# A minibinder for a Motilibacter acyl-CoA thioester hydrolase

The target is an acyl-CoA thioester hydrolase from Motilibacter.

Target sequence: MRWGDMDAYQHVNNVAYLGYLEEARIDLLFRLGAERGLAALRDGLVVARHEIDYLAPLVWHPRGIDVEVWVEKVGGSSFTVGYRVHDDGRTYARARSTLVSYDLAADRQRRLTADERAFFTSFTLDA

Starting binder sequence: QLPPYALVWVVRIDLETGEATPYAVIVPRKANPDNLRAFWRIEPDPQDPSREVLALYLEVDGQEELVLIIR

Predicted complex (target, then binder):
């Protein structure tokens, strides 16, 4: 349990959820992405927007939590990631993030490559 | 034409240590993410009940399936 994750009522702080989302998406994008040869993703991703619905309070428990991550849409330079924060008994949050691939050195958006688009498409649900 | 299956990335986060355990779960591409749950469960090891295992489950439209056990 990280100290900053708890509020005064012993519930996980709402800001801590952003950390859980980030940890889960970084593992997908940078670790798995690097294994697939997509190293350019490390060169710049900017979060343009987070949307989080807090559906139930999360109290510390020893079983931990699960974060599901998928892709909702892939644009030219941007993509939207969906999340669910839950465990086997309860859903705590539903979220999405819009990320923009960015060339930090040139200070401009960078278009996703065909390989990057294929990678994101493999995680895209289109129900 | 996209393949009929897609992946969902599932990461278990231990709230005490911060350790993350990721896995890619294969799901129908047309699954509604609001009717899909992929989650880890800590269970007694059926081969040695004095030990626990980490089991990954996938539930789609109310039907739960065991995907993987980590011993």
């Amino acid at each position: 349990m990280r100290w900053g994750d708890m509020d005064a009522y012993q519930h996980v702080n709402n800001v801590a959820y952003l950390g859980y989302l980030e940890e889960a998406r970084i593992d997908l994008l940078f670790r798995l992405g690097a294994e697939r040869g997509l190293a350019a993703l490390r060169d710049g991703l900017v979060v343009a927007r987070h949307e989080i619905d807090y559906l139930a309070p999360l109290v510390w428990h020893p079983r931990g939590i699960d974060v599901e991550v998928w892709v909702e849409k892939v644009g030219g330079s941007s993509f939207t990631v969906g999340y669910r924060v839950h465990d086997d008994g309860r859903t705590y949050a539903r979220a999405r993030s819009t990320l923009v691939s960015y060339d930090l050195a040139a200070d401009r958006q960078r278009r996703l490559t065909a390989d990057e688009r294929a990678f994101f498409t493999s995680f895209t649900l289109d129900a | 034409q996209l393949p009929p299956y897609a992946l969902v990335w599932v990461v278990r986060i231990d709230l005490e240590t911060g350790e993350a355990t990721p896995y890619a779960v294969i799901v129908p591409r047309k699954a509604n993410p609001d009717n899909l749950r992929a989650f880890w469960r800590i269970e007694p090891d059926p081969q040695d009940p004095s030990r626990e295992v980490l089991a990954l489950y996938l539930e789609v439209d109310g039907q739960e399936e065991l995907v993987l056990i980590i011993r």

Every structure and every shift in binding described here is predicted, and none is measured.

## Around the target's C-terminal end, Asp66 and Trp70

Changing binder Leu7 to Lys and Arg29 to Lys is predicted to be very damaging. In the parent sequence, Leu7 lies against target Phe123, and Arg29 hydrogen-bonds to the backbone of target Thr121, Thr124 and Asp126. The variant cannot be placed reliably on the target. Lysine may suit neither the aromatic neighbour nor arginine's spread of hydrogen bonds, but the effects cannot be separated.

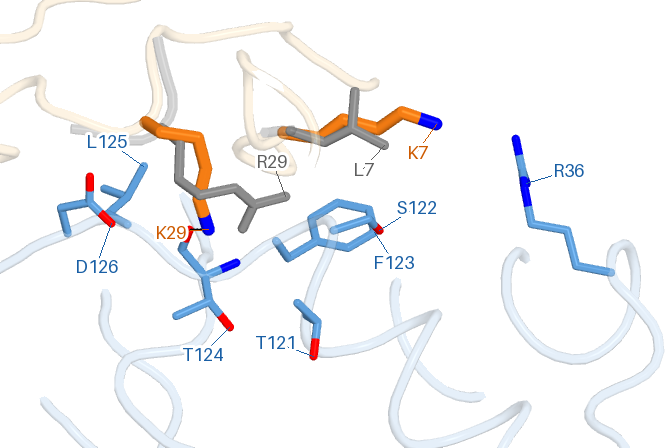
Binder Leu7 to Lys and Arg29 to Lys near target Thr121 through Asp126, with old side chains gray, new ones orange and target residues blue. In every panel, a dashed line is a polar contact in that particular model; the discussion ignores those that don't recur across predictions.

With binder Trp40 to Phe, the design is expected to be a stronger binder. Either residue rests against target Asp66 and makes a backbone hydrogen bond to it, but binder Arg12 now also forms a salt bridge with that aspartate. The smaller ring may leave room for the charges to pair. This variant becomes the parent sequence.

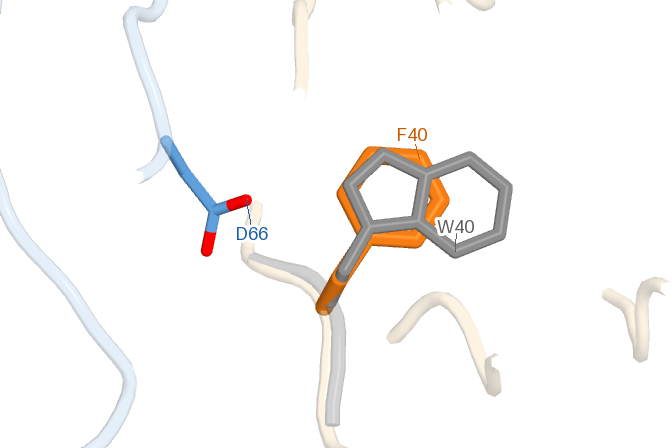
Binder Trp40 to Phe beside target Asp66.

Binder Pro33 to Ile and Val60 to Ile are together predicted to strengthen binding. Ile33 keeps proline's contacts with target Trp70, Leu125 and Arg84. Binder Val27 and Arg29 now reach target Leu125 while Val8 leaves it, and binder Asp34 loses its salt bridge to target Arg84. Position 60 has no lasting target contact, so a better nonpolar fit around position 33 is plausible, though not isolated. Both changes are carried forward.

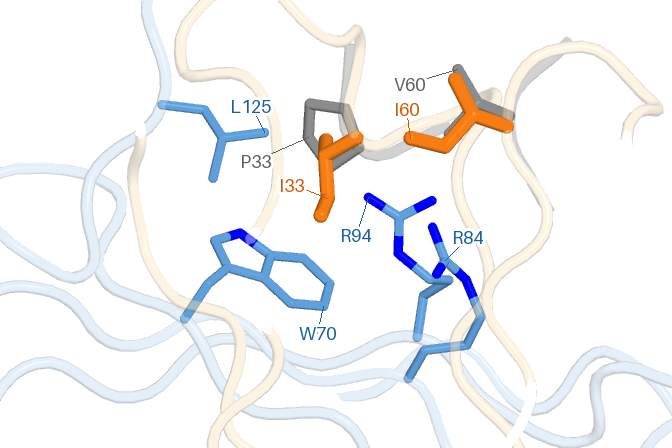
Binder Pro33 to Ile and Val60 to Ile, with target Trp70, Arg84, Arg94 and Leu125.

A variant with binder Ile33 to Arg and Phe40 to Trp is much less likely to bind, by the model. Arg33 stays against target Trp70 and gains a salt bridge to Glu72, but it gives up target Leu125 and Arg84 and sits near the like charge of Arg96. Trp40 undoes an earlier gain and here lacks the backbone bond to target Asp66. Both changes may contribute, and neither is kept.

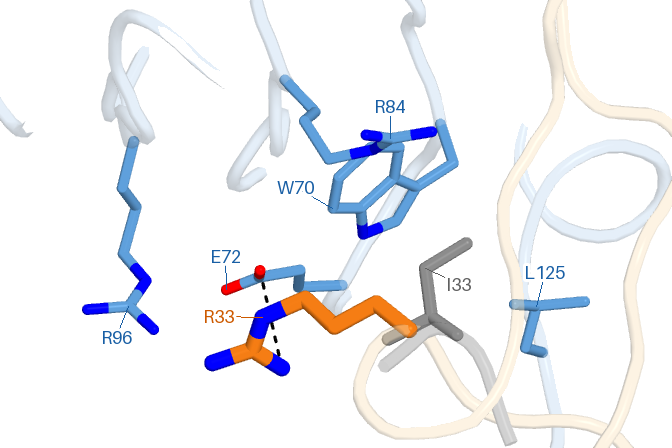
Binder Ile33 to Arg among target Trp70, Glu72, Arg84, Arg96 and Leu125.

## Along the binder's strands

Binder Ile26 to Pro is predicted to be tolerated, without benefit. Neither residue makes a persistent target contact from this second-strand position, although binder Ala6 now meets target Leu125. Proline often disrupts strands, yet no cost shows here. The parent sequence stays as it is.

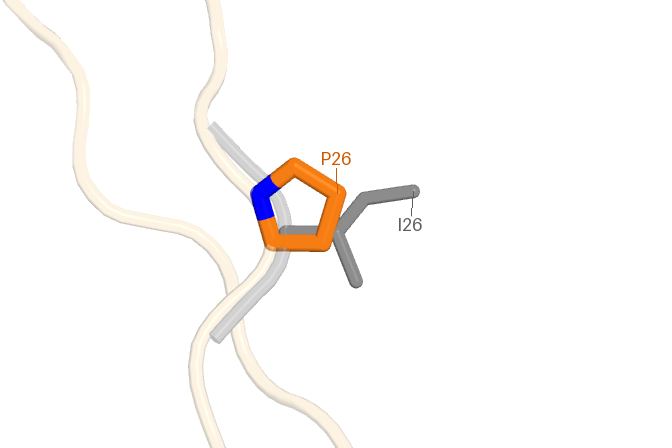
Binder Ile26 to Pro, with no target residue near enough to draw.

Pairing binder Phe40 to Trp with Ile42 to Val is predicted to weaken binding. Trp40 retains its contacts with target Asp66, but binder Arg12 loses its salt bridge there, as expected if the larger ring interferes. The shorter Val42 also loses isoleucine's contact with target Arg63, at an unknown cost of its own. Phe40 and Ile42 remain.

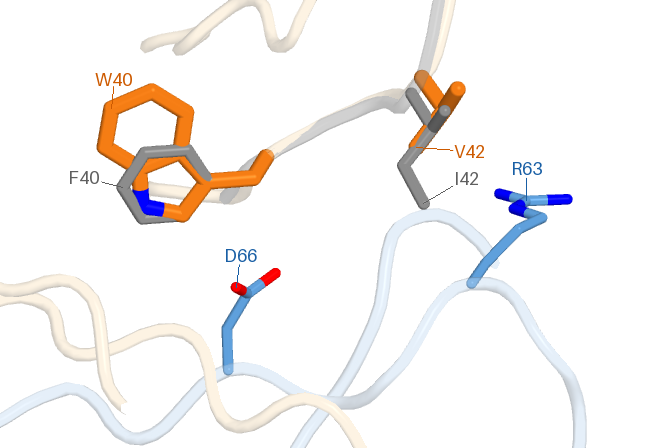
Binder Phe40 to Trp and Ile42 to Val near target Arg63 and Asp66.

Changing binder Leu7 to Met leaves predicted binding about the same. Methionine preserves both the backbone pairing with target Ser122 and the contact with Phe123, suggesting that another nonpolar chain of similar size serves equally well. A new salt bridge from binder Glu52 to target Arg63 brings no evident gain, and Leu7 stays.

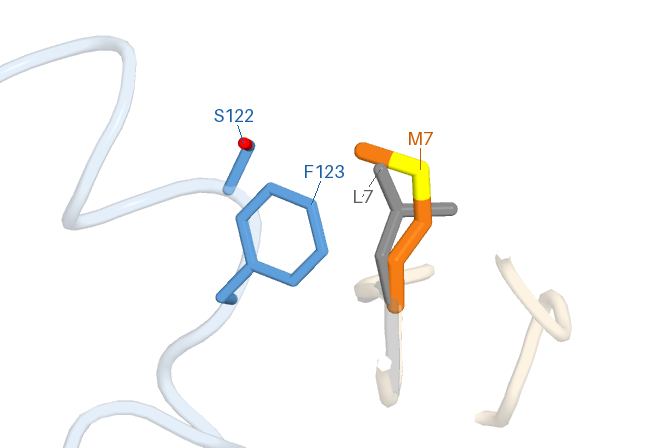
Binder Leu7 to Met beside target Ser122 and Phe123.

Binder Val10 to Asn is expected to give a far weaker binder. Val10 lies against target Glu68, between binder residues that pair with the target's strand, and with asparagine the model finds no dependable arrangement of the complex. Valine favors an extended backbone much more than asparagine does, so the change may unsettle that pairing. It is dropped.

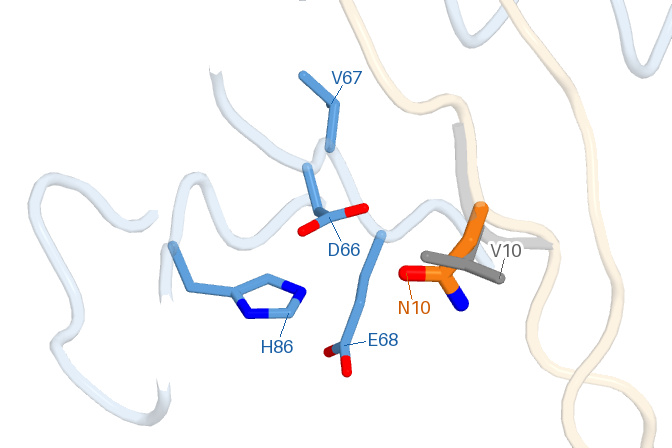
Binder Val10 to Asn with target Asp66, Val67, Glu68 and His86.

The combination of binder Trp9 to Gln and Leu36 to Phe is predicted to be damaging. Trp9 sits among target Asp27, Leu28, Leu32, Val69 and Phe123. Glutamine stays paired with target Val69 and hydrogen-bonds to Asp27, but loses the leucines and the phenylalanine. Binder Phe36 reaches target Leu125 as binder Val27 and Ile33 lose it. The vacated nonpolar pocket is a likely cause, though this rearrangement could also matter. Neither change is kept.

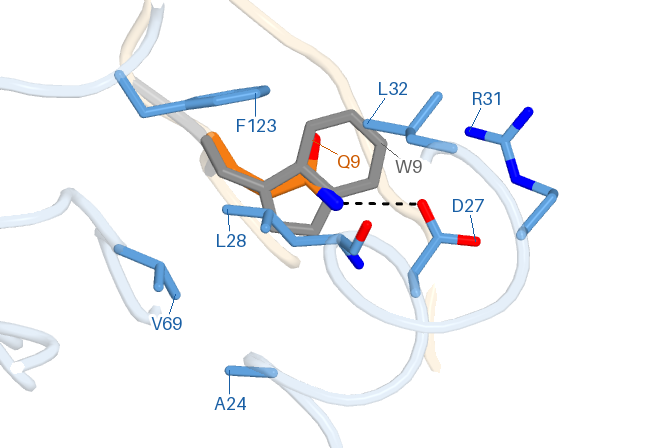
Binder Trp9 to Gln among target Asp27, Leu28, Leu32, Val69 and Phe123.

With binder Pro22 to Val and Ala31 to Gly, the design is less likely to bind, by the model. Position 22 still meets target Asp27, and position 31 still only grazes target Leu125 and Asp126. Elsewhere, binder Ala20 loses target Glu23 and binder Arg29 loses target Leu125. Contacts at the changed positions do not explain the result, and the parent sequence stands.

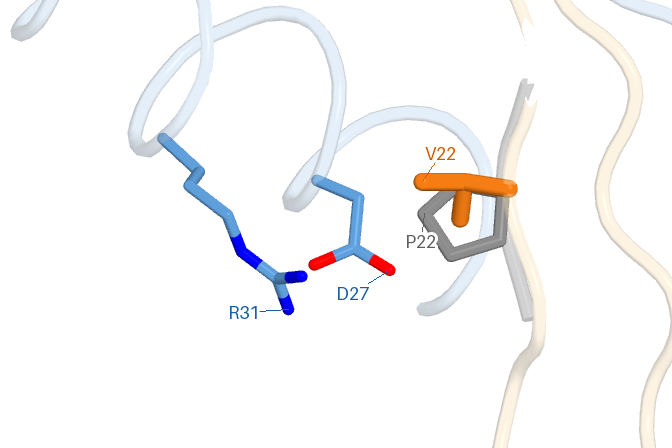
Binder Pro22 to Val near target Asp27 and Arg31.

Binder Val10 to Met with Arg41 to Asn is predicted to weaken binding greatly. Met10 keeps target Glu68 and adds Asp66, whereas Asn41 loses arginine's salt bridge to target Asp88 and hardly reaches the surface. Losing the charge pair, the strand-favoring valine or both could account for this. The variant is set aside.

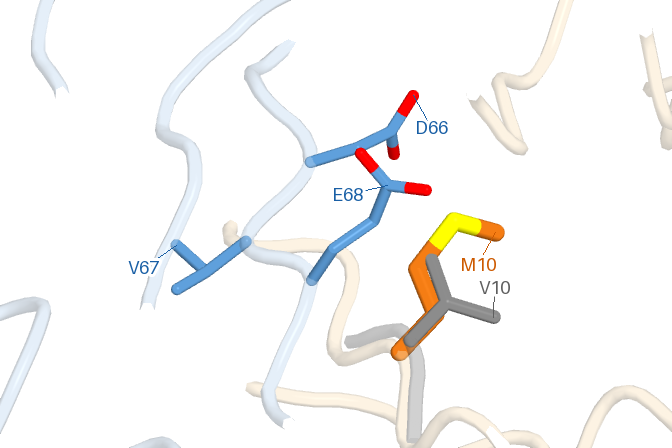
Binder Val10 to Met beside target Asp66, Val67 and Glu68.

## The binder loop beside target Trp70 and Leu125

Changing binder Pro28 to Ser and Ile33 to Phe is expected to make a much weaker binder. Position 28 remains at the fringe of target Leu125, but Phe33 holds none of isoleucine's contacts. The whole binder shifts, and its Trp9 loses target Asp27 and Phe123. The ring may be too bulky here, or Pro28 may be needed to shape the approach to the loop. Neither change is retained.

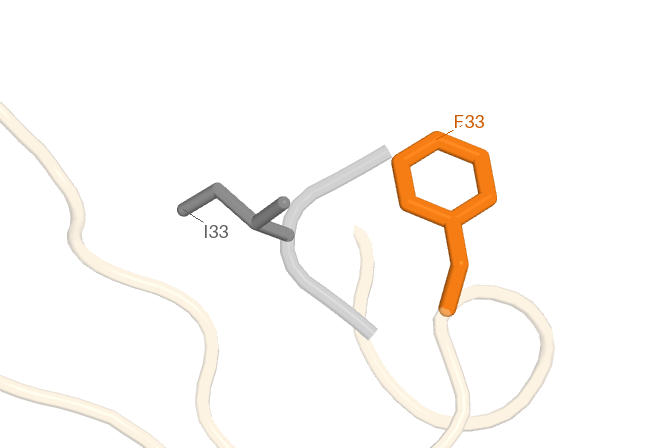
Binder Ile33 to Phe, with the old binder laid onto the new pose and no target residue near enough to draw.

Binder Ile33 to Leu is predicted to be neutral. Leucine reproduces the contacts with target Trp70 and Leu125 and the backbone hydrogen bond to Arg84, suggesting that a medium aliphatic chain matters more than where it branches. The parent sequence keeps Ile33.

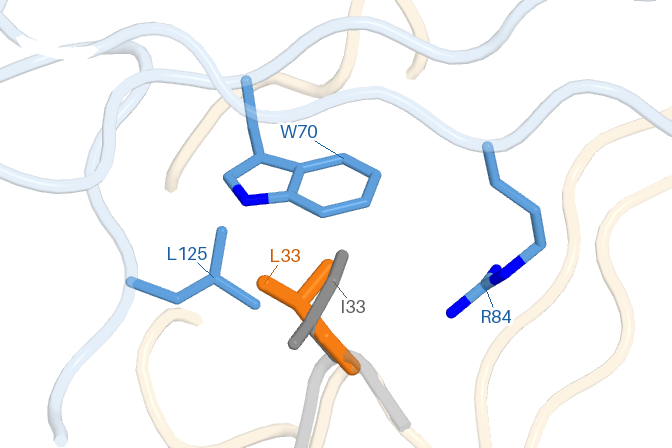
Binder Ile33 to Leu with target Trp70, Arg84 and Leu125.

After binder Lys30 to Glu, the design is about as likely to bind, by the model. Either side chain only brushes target Asp126, which may be why reversing the charge matters little. Binder Ile33 loses target Leu125 without evident cost, so that single contact appears dispensable. Lys30 stays.

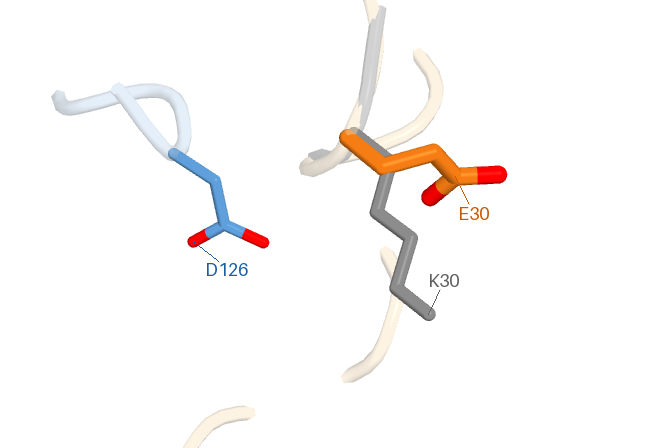
Binder Lys30 to Glu near target Asp126.

Weaker binding is predicted for binder Ile33 to Glu. Glutamate keeps target Trp70 and Arg84 and gains a salt bridge to Arg94, but it approaches the negative charge of target Glu72. Both it and binder Val27 lose target Leu125. Repulsion and reduced nonpolar contact seem to outweigh the new charge pair, and the change is not kept.

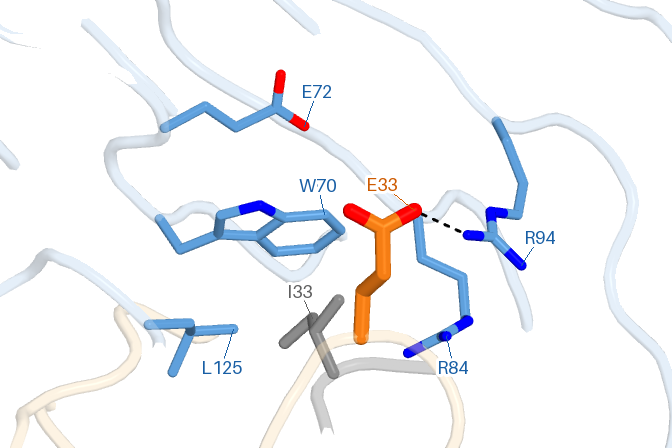
Binder Ile33 to Glu among target Trp70, Glu72, Arg84, Arg94 and Leu125.

## Against the target's sheet and helices

Binder Leu7 to Trp and Ala38 to Tyr are jointly predicted to be highly damaging. Trp7 keeps leucine's contacts with target Ser122 and Phe123. Ala38 hydrogen-bonds through its backbone to target Glu68 and His86, whereas Tyr38 uses its side chain and also meets target Asp66. Farther away, binder Leu15 loses target Tyr20 and binder Ala20 loses target Glu23. Added bulk at either changed position may prevent a close fit, and the parent sequence is unchanged.

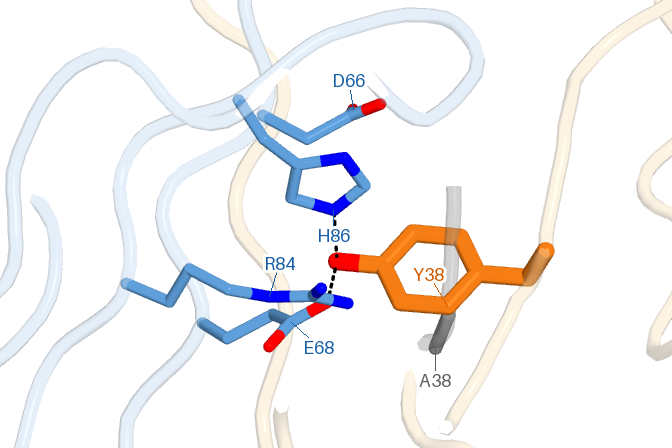
Binder Ala38 to Tyr with target Asp66, Glu68, Arg84 and His86.

Binder Trp9 to Tyr and Ala20 to Leu are together predicted to be advantageous. Tyr9 keeps the nonpolar contacts with target Leu28, Leu32, Val69 and Phe123, and trades a hydrogen bond to the backbone of target Ala24 for bonds to Asp27 and Arg31. Unlike glutamine, it seems to satisfy both the pocket and its polar rim. Leu20 meets target Glu23 as alanine does, and its larger surface may share the credit. Both changes enter the parent sequence.

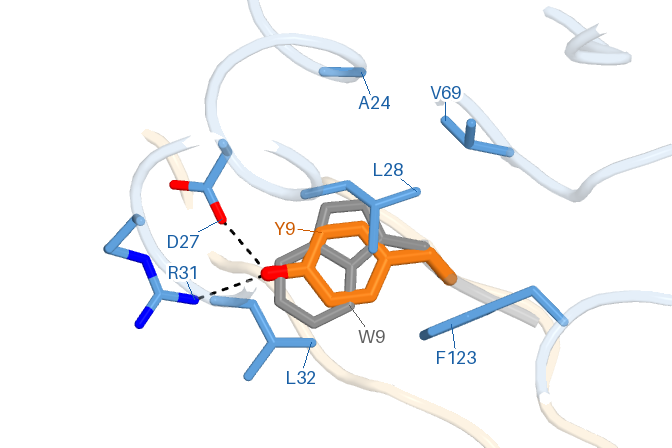
Binder Trp9 to Tyr among target Ala24, Asp27, Leu28, Arg31, Leu32, Val69 and Phe123.

Binder Ala24 to Ile with Pro28 to Ala makes binding far less likely, by the model. Their faint contacts, with target Phe123 and Leu125 respectively, disappear as the binder shifts. Binder Tyr9 no longer rests against target Val69, nor binder Pro22 against target Asp27. The original residues may support the binder's shape, although neither is tested alone. The variant is dropped.

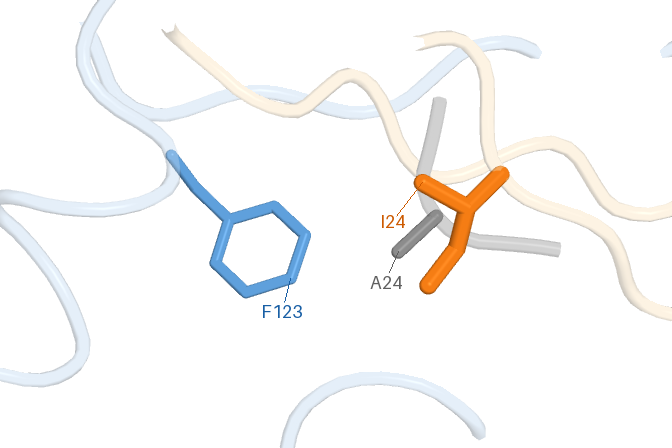
Binder Ala24 to Ile near target Phe123.

## The whole interface

The best design carries Trp9 to Tyr, Ala20 to Leu, Pro33 to Ile, Trp40 to Phe and Val60 to Ile, and is expected to be a much stronger binder than the starting sequence. Its interface is modelled with confidence.

Final binder sequence: QLPPYALVYVVRIDLETGELTPYAVIVPRKANIDNLRAFFRIEPDPQDPSREVLALYLEIDGQEELVLIIR

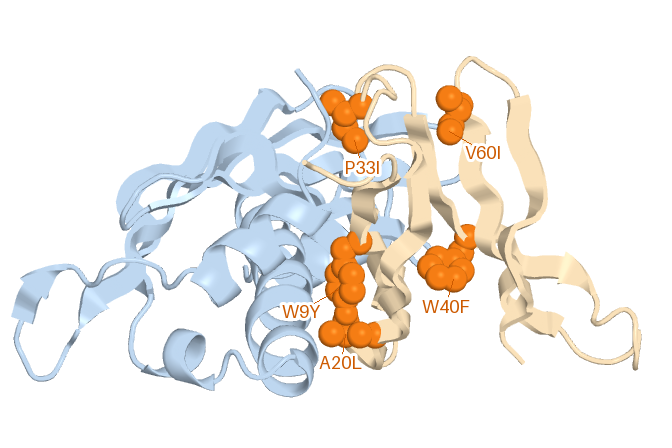
The final complex, with the target pale blue, the binder pale orange and side chains that differ from the start as orange spheres.

The predictions favor a binder whose first strand pairs, through positions 9, 11 and 13, with target Val69, Val67 and Ile65, with a strand-favoring valine at binder position 10. Binder position 9 does best with an aromatic ring among target Leu28, Leu32 and Phe123, and tyrosine, introduced alongside Leu20, also bonds to target Asp27 and Arg31. Medium nonpolar chains suit the neighbouring patches: leucine or methionine at binder position 7 beside target Phe123, and isoleucine or leucine at binder position 33 beside target Trp70. On the binder's third strand, Phe40 is preferred to tryptophan, apparently letting binder Arg12 pair with target Asp66.

The predictions argue most directly against asparagine at binder position 10 and glutamate at 33. Less certainly, because the changes come in pairs, they disfavor arginine or phenylalanine at 33, lysine or tryptophan at 7, bulk at 24 or 38, and replacing binder Pro22, Pro28, Arg29 or Arg41. Across these variants, the model favors side chains that preserve the fit, and an extra salt bridge or hydrogen bond does not by itself bring a predicted gain.